Tuning an antibody Fv against an NlpC/P60 domain

The starting design is an antibody Fv modelled against an NlpC/P60 domain-containing protein from a Planctomycetales bacterium. All structures and binding effects here are inferred by computation, not observed.

Target: MDCVKETIETRYCRLNGPPGFGDLVLFCEPHGEVFHSAIYIADNVVFTKNGSTMLRPWMFMRLPEMADFYPRTRPIEVRFYRRY

Starting design: VH: QVQLTESGPGLVAPSQSLSITCTVSGFSLTSYAVHWVRQPPGKGLEWLVVIYGNGTTRYNSALKSRLSISKDNSKSQVFLKMNSLQTDDTAMYYCARGNTLQYWGQGTTLTVSS VL: DIELTQSPATLSVTPGDSVSLSCRASQSVSFLLHWYQQKSHESPRLLIKYYNILASGIPSRFSGSGSGTDFTLSINSVETEDFGMYFCQQSFQSPYTFGGGTKLEIK

In silico complex, binder last:
């Protein structure tokens, strides 16, 4: 999580508009922990790994379903980033 | 069955403070966020504040100086406190569960009048 | 704050008509746009979540489309029970604002 945050701050620009193919998608607290990261494909579909171990597959997922999955124990925001 | 029920004093004088209570059942306040939303008579909906399962809060910035939200998880109650009431605070006050507000209470009317 | 502008303010129709209601955001809200119905003297009811996902128990004549800043709620063959107010809401950025509403009324 911390390594992902450092990479984003140094190599990516946050988007205010819609994401495109290859853009980074983060599910995170506004000023805190990143819960999940994914690569944007198209039509709110992303490519992501559901877990950090090699036993967890890379898969295509829909962003609305990902957003709906996370429990509401804490604030969750969706942010988009593009590599310089 | 998920239920939310608002209760409050109904009528209060300007400049007073009040507390409105949302009593919930069918879910744990530690697992779900609860929002407050108000609606002045004949007008649209205004989002006020949210409290998340872990106790984190987010306030409508225009009203933050006069609002506070808290909860008692063991009593399944969420509390909205408002200070410095004005007549334009007259509205129906709802509590609702979730980021997508699928469950709503029936609302409680607050009238601010001298 | 993100402003949501709904149009038209009032839509007068006959049962059986198909209609579309517009919600436009002052900046992108991505897919994080939701639709609610409110009948007279009732609490709001979630219709569509995440711009195009039908909420539980909502009839299939309701649908949502759009993305980013421009969203549409469509009702195919309006029924008498559909008359009332319709609101959009964004959950992209706090404060989680609502639009001003569209009144769907009988002609």

Numbering runs sequentially along each chain. Binder residues carry VH or VL, and unlabelled residues are the target's. VH grips the loop from Arg72 to Pro75, mainly through CDR-H2. VL covers the helical patch around Pro64, Ala67 and Asp68, reaching strand residues Val78 and Phe80. Each candidate is compared with the parent sequence, the best design so far.

Q: Does VL Lys49→Arg compromise recognition of the target?

A: No, predicted recognition is about the same. This framework lysine forms a salt bridge with Asp68, whereas arginine finds no lasting partner. New contacts elsewhere, including a hydrogen bond from VH Asn99 to the Ala67 backbone, may compensate. The parent sequence stays.

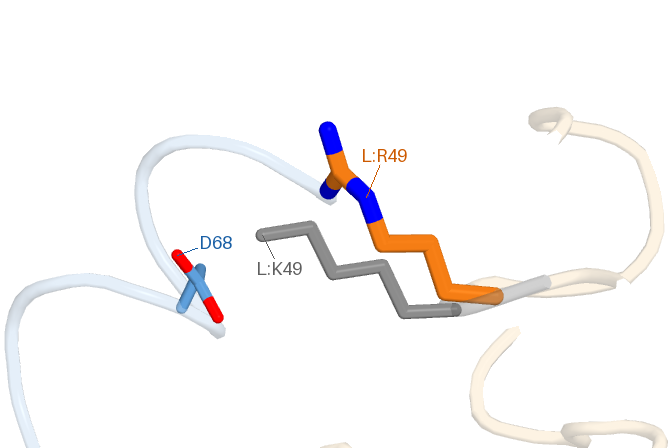
VL Lys49→Arg near Asp68, with the old side chain gray, the new one orange and target residues blue. Each close-up shows one of several predicted models, with close polar atoms joined by dashes; the text goes by what most predictions agree on, which may be fewer bonds.

Q: After VH Tyr52→Trp, does the binder bind more or less avidly?

A: More avidly, the model suggests. In CDR-H2, tyrosine rests against Arg74 and Pro75. Tryptophan keeps both and adds Thr73, probably because its broader ring covers more of the loop. This candidate becomes the parent sequence.

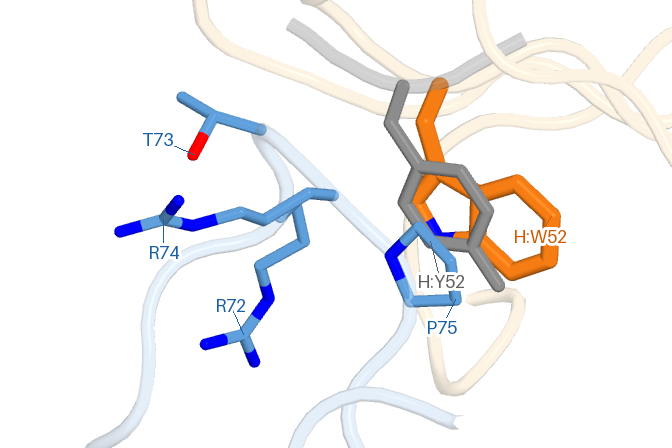
VH Tyr52→Trp with the target loop from Arg72 to Pro75.

Q: I only have budget for variants that improve binding. Does VH Gly53→Asp with VH Gly98→Ala qualify?

A: It doesn't; predicted binding falls sharply. In CDR-H2, VH Gly53 makes a backbone hydrogen bond with Thr73, while aspartate only grazes Arg74. In CDR-H3, alanine loses the glycine's faint touch on Arg72. The pose shifts, pulling VH Trp52 off Thr73 and Arg74 and breaking the backbone bond between VH Ala33 and Arg72. Either site may lack room for a side chain, and both swaps are dropped.

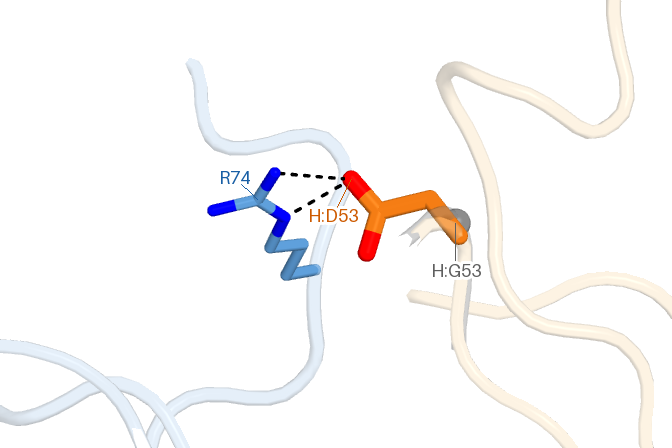
VH Gly53→Asp near Arg74, with the old binder laid onto the new pose.

Q: Is the effect of VL Tyr50→Ser on affinity enhancing, neutral or detrimental?

A: Detrimental, by prediction. This CDR-L2 tyrosine spans Pro64, Ala67 and Asp68. Serine reaches only Pro64, presumably leaving the helix less covered. Tyrosine stays.

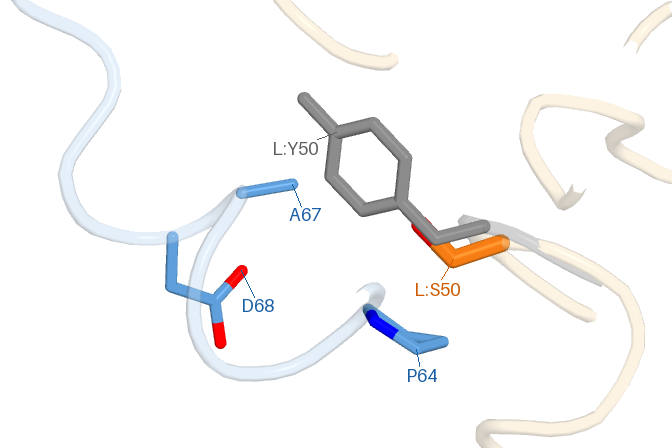
VL Tyr50→Ser with Pro64, Ala67 and Asp68.

Q: Does VL Ser30→Phe do anything to binding at all?

A: Yes, it is predicted to strengthen it. The CDR-L1 serine meets only Phe80. Phenylalanine adds Asn16 and Pro19, and neighbouring VL Phe31 now reaches Phe80 too. The ring likely helps bury a nonpolar patch between loop and strand. The swap joins the parent sequence.

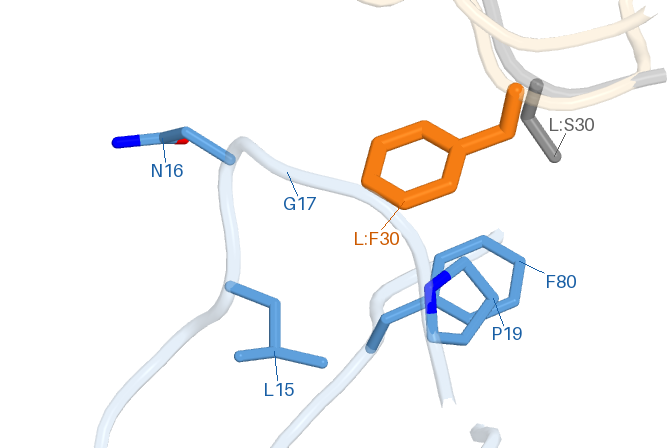
VL Ser30→Phe with Leu15, Asn16, Gly17, Pro19 and Phe80.

Q: With VH Trp52→Asp and VL Tyr50→His, does the binder become less sticky toward the target?

A: Yes, it is expected to be far less sticky. The original rings cover Thr73 to Pro75 and the helical patch, respectively. The candidate has no reliable pose, so its contacts cannot be read. Shrinking two aromatic anchors at once is a plausible cause, though their shares are unknown. Neither swap is kept.

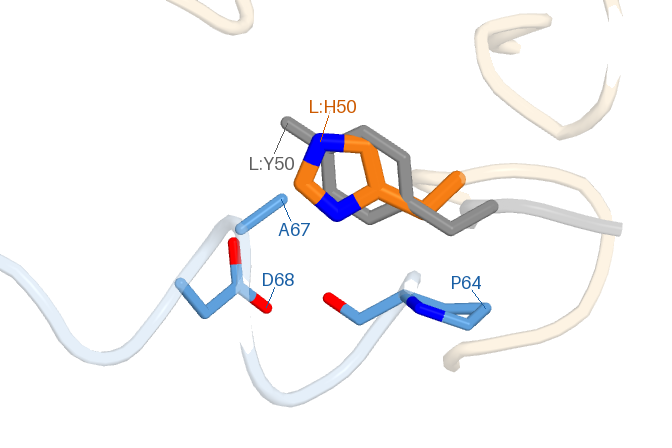
VL Tyr50→His with Pro64, Ala67 and Asp68.

Q: Do VL Ser28→Tyr and VL Phe92→Tyr together compromise recognition?

A: No, predicted recognition improves. In CDR-L1, serine only brushes Asn16, whereas tyrosine lies along Asn16, Gly17, Pro18 and Pro19. In CDR-L3, phenylalanine skims Arg14 and Val78, while tyrosine, with its added hydroxyl, hydrogen-bonds to Arg14. Either change could account for the gain, and both enter the parent sequence.

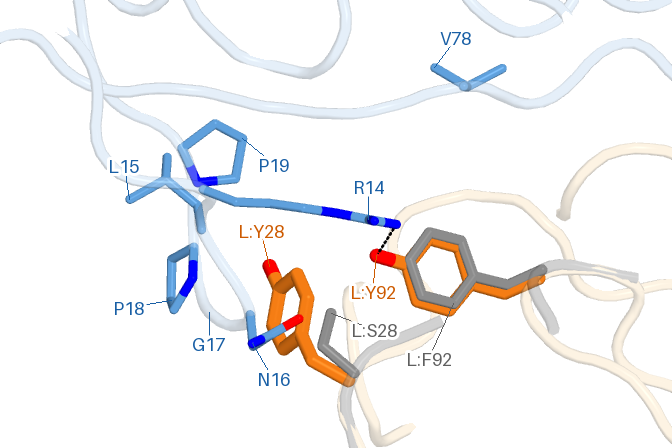
VL Ser28→Tyr and VL Phe92→Tyr with Arg14 through Pro19 and Val78.

Q: After VH Ser31→Val, is binding more or less avid?

A: Apparently neither; modelled binding looks unchanged. The CDR-H1 serine sits at the fringe of Arg72 and Thr73. With valine, a backbone hydrogen bond to Thr73 appears, and the contacts don't explain why it brings no gain. Serine stays.

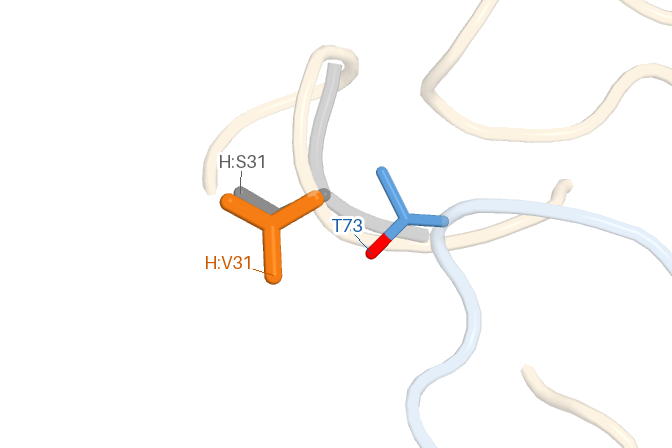
VH Ser31→Val beside Thr73.

Q: My budget covers only improved binders. Does VH Trp52→Gln qualify?

A: It doesn't; computed binding goes down. Of tryptophan's contacts with Thr73, Arg74 and Pro75, glutamine retains only the last. Backbone bonds from VH Ala33 to Arg72, and from VH Gly53 and VH Asn54 to Thr73, also vanish, despite a new one between VH Asn99 and the Arg74 backbone. The ring seems to steady the whole grip, and it remains.

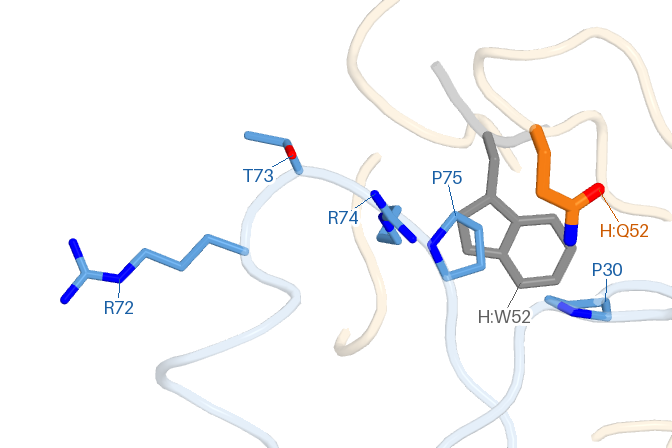
VH Trp52→Gln with Pro30 and Arg72 through Pro75.

Q: How would you classify VL Tyr28→Asp with VL Tyr50→Ser: enhancing, neutral or detrimental?

A: Detrimental to predicted affinity. Aspartate keeps Asn16 and Gly17 but gives up Pro18 and Pro19, and serine again holds only Pro64 on the helix. The serine swap is unfavorable alone, so aspartate's own cost is uncertain. Both tyrosines stay.

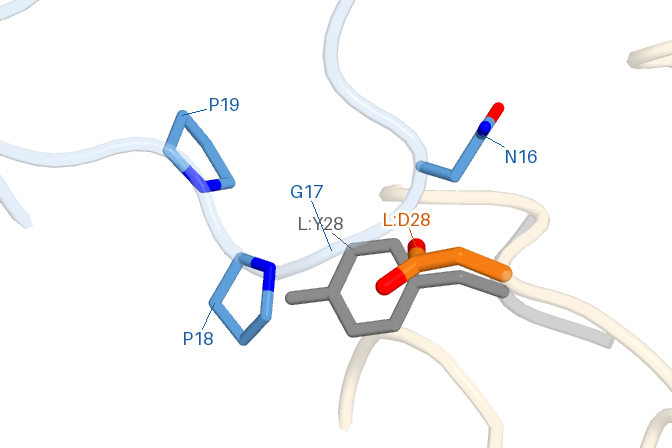
VL Tyr28→Asp with Asn16, Gly17, Pro18 and Pro19.

Q: Does VL Phe31→Leu affect binding at all?

A: Yes, it weakens it in the model. This CDR-L1 ring bridges helix residues Leu63, Pro64 and Ala67 and strand residues Val78 and Phe80. Leucine keeps Leu63 and Pro64 and picks up Asn44, but misses the strand, and VL Tyr92 loses its bond to Arg14. Being hydrophobic seems insufficient without the ring's reach. Phenylalanine is retained.

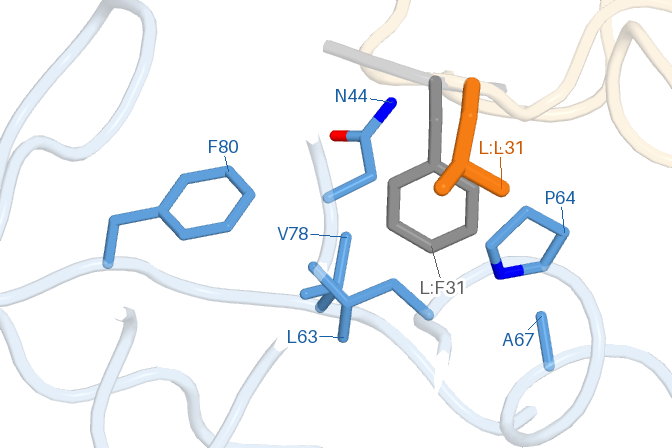
VL Phe31→Leu with Asn44, Leu63, Pro64, Ala67, Val78 and Phe80.

Q: Does VL Tyr28→Lys make the binder less sticky?

A: Yes, much less sticky, according to the prediction. Of the stretch from Asn16 to Pro19 that tyrosine covers, lysine meets only Asn16. Farther off, VL Phe31 leaves Val78 and VH Asn99 trades Arg72 for Asp68 and Pro71. A thin, flexible chain probably covers this loop poorly, although that may not explain so large a drop. The swap is discarded.

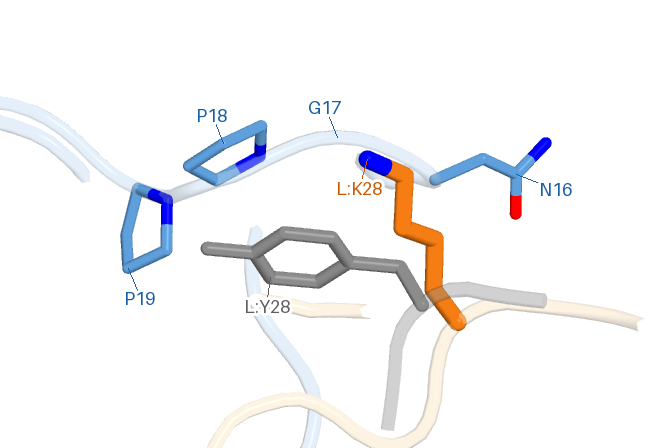
VL Tyr28→Lys with Asn16, Gly17, Pro18 and Pro19.

Q: Does VL Tyr28→Trp compromise recognition of the target?

A: No, computed recognition is essentially unaffected. Tryptophan keeps Asn16, Gly17 and Pro18 but not Pro19, while VL Phe30 gains Leu15. Another flat ring apparently serves about as well, so the parent sequence stands.

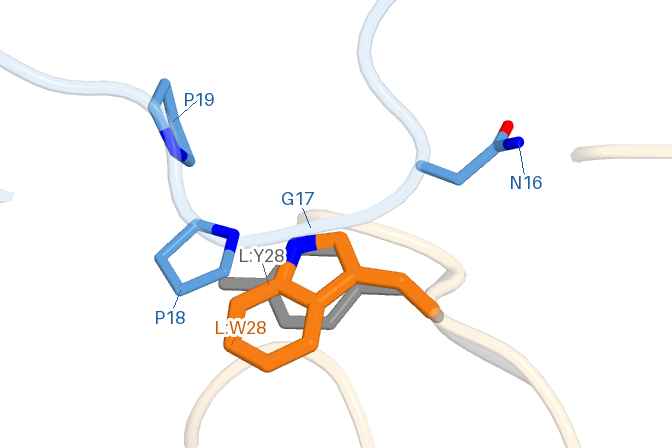
VL Tyr28→Trp with Asn16, Gly17, Pro18 and Pro19.

Q: After VL Tyr28→Arg, does the binder hold on more or less avidly?

A: Neither, it seems; predicted binding is about level. Arginine gives up Pro19 but lies against Gly17 and Pro18 and hydrogen-bonds to the backbone of Asn16 and Gly17. Its flat guanidinium group may stand in for a ring, which suggests that positive charge alone is not lysine's problem. Tyrosine stays.

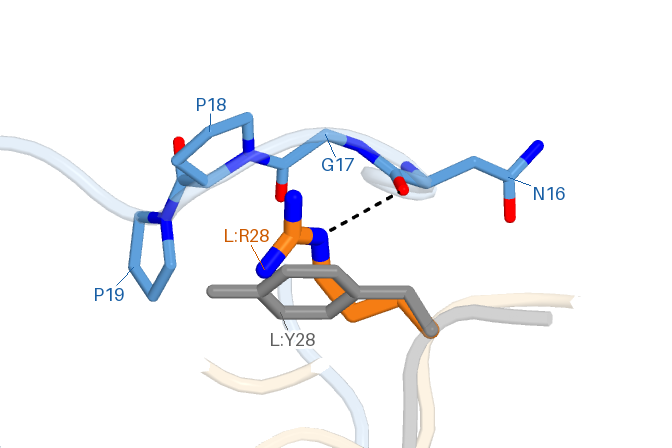
VL Tyr28→Arg with Asn16, Gly17, Pro18 and Pro19.

Q: If I can only pay for better binding, does VH Ser31→Lys qualify?

A: It doesn't; predicted binding is flat. Like serine, lysine merely brushes Arg72 and Thr73. With valine also neutral, this side chain seems to matter little. The swap is left out.

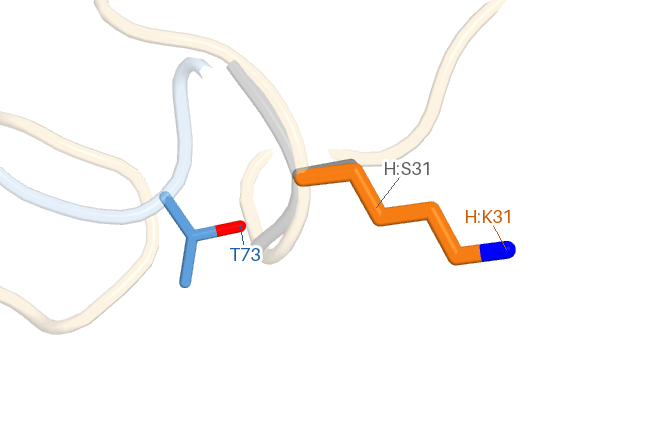
VH Ser31→Lys beside Thr73.

Q: Is VH Thr30→Ser enhancing, neutral or detrimental for affinity?

A: Neutral, as modelled. Both residues only skim Thr73 from the edge of CDR-H1, so the lost methyl group probably has little to do. Threonine stays.

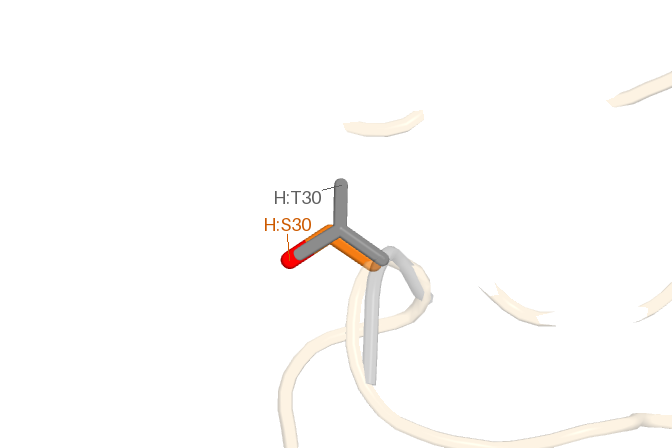
VH Thr30→Ser, with no target residue close enough to be drawn.

Q: Do VH Thr30→Gly and VH Tyr32→Phe do anything to binding?

A: Not really; the pair is predicted to be neutral. Glycine keeps the faint contact with Thr73, and phenylalanine rests against Arg72 as tyrosine does, suggesting that this CDR-H1 contact needs no hydroxyl. Neither swap is adopted.

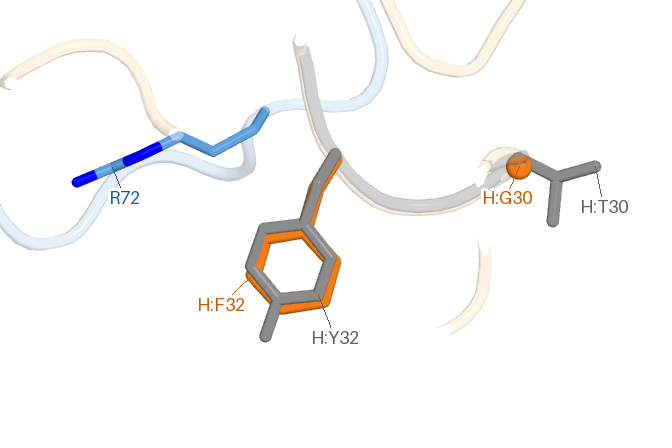
VH Tyr32→Phe and VH Thr30→Gly with Arg72.

The best design overall carries VH Tyr52→Trp, VL Ser30→Phe, VL Ser28→Tyr and VL Phe92→Tyr. It is predicted to bind far better than the starting design, with a confidently modelled interface.

Final design: VH: QVQLTESGPGLVAPSQSLSITCTVSGFSLTSYAVHWVRQPPGKGLEWLVVIWGNGTTRYNSALKSRLSISKDNSKSQVFLKMNSLQTDDTAMYYCARGNTLQYWGQGTTLTVSS VL: DIELTQSPATLSVTPGDSVSLSCRASQYVFFLLHWYQQKSHESPRLLIKYYNILASGIPSRFSGSGSGTDFTLSINSVETEDFGMYFCQQSYQSPYTFGGGTKLEIK

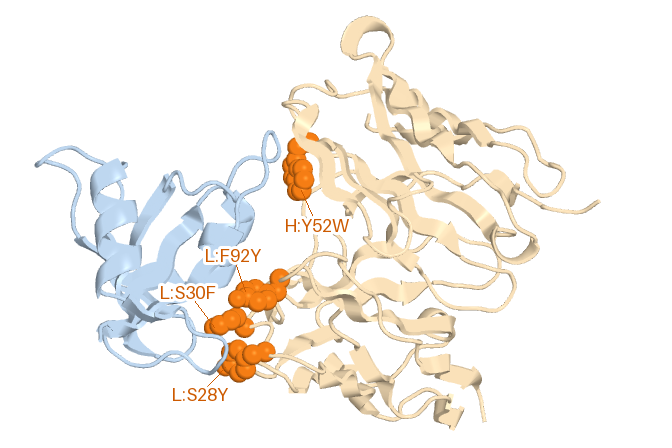
The whole final complex, with the target pale blue, the binder pale orange and side chains that differ from the start as orange spheres.

For this target, the predictions favor broad, flat side chains on three surfaces. The loop from Arg72 to Pro75 suits VH Trp52, flanked by backbone hydrogen bonds from VH Ala33, VH Gly53 and VH Asn54. The helix and adjoining strand suit the rings of VL Tyr50 and VL Phe31. The stretch from Asn16 to Pro19 suits VL Phe30, which links it to Phe80, and tyrosine, tryptophan or arginine at VL position 28. VL Tyr92 adds a hydrogen bond to Arg14, though its separate value is untested.

The predictions argue against trading the rings at VH 52, VL 31 and VL 50 for smaller side chains, placing lysine at VL 28, or replacing VH Gly53 and VH Gly98 together. The swaps tried at VH 30 to 32 and VL 49 are tolerated but offer no expected gain.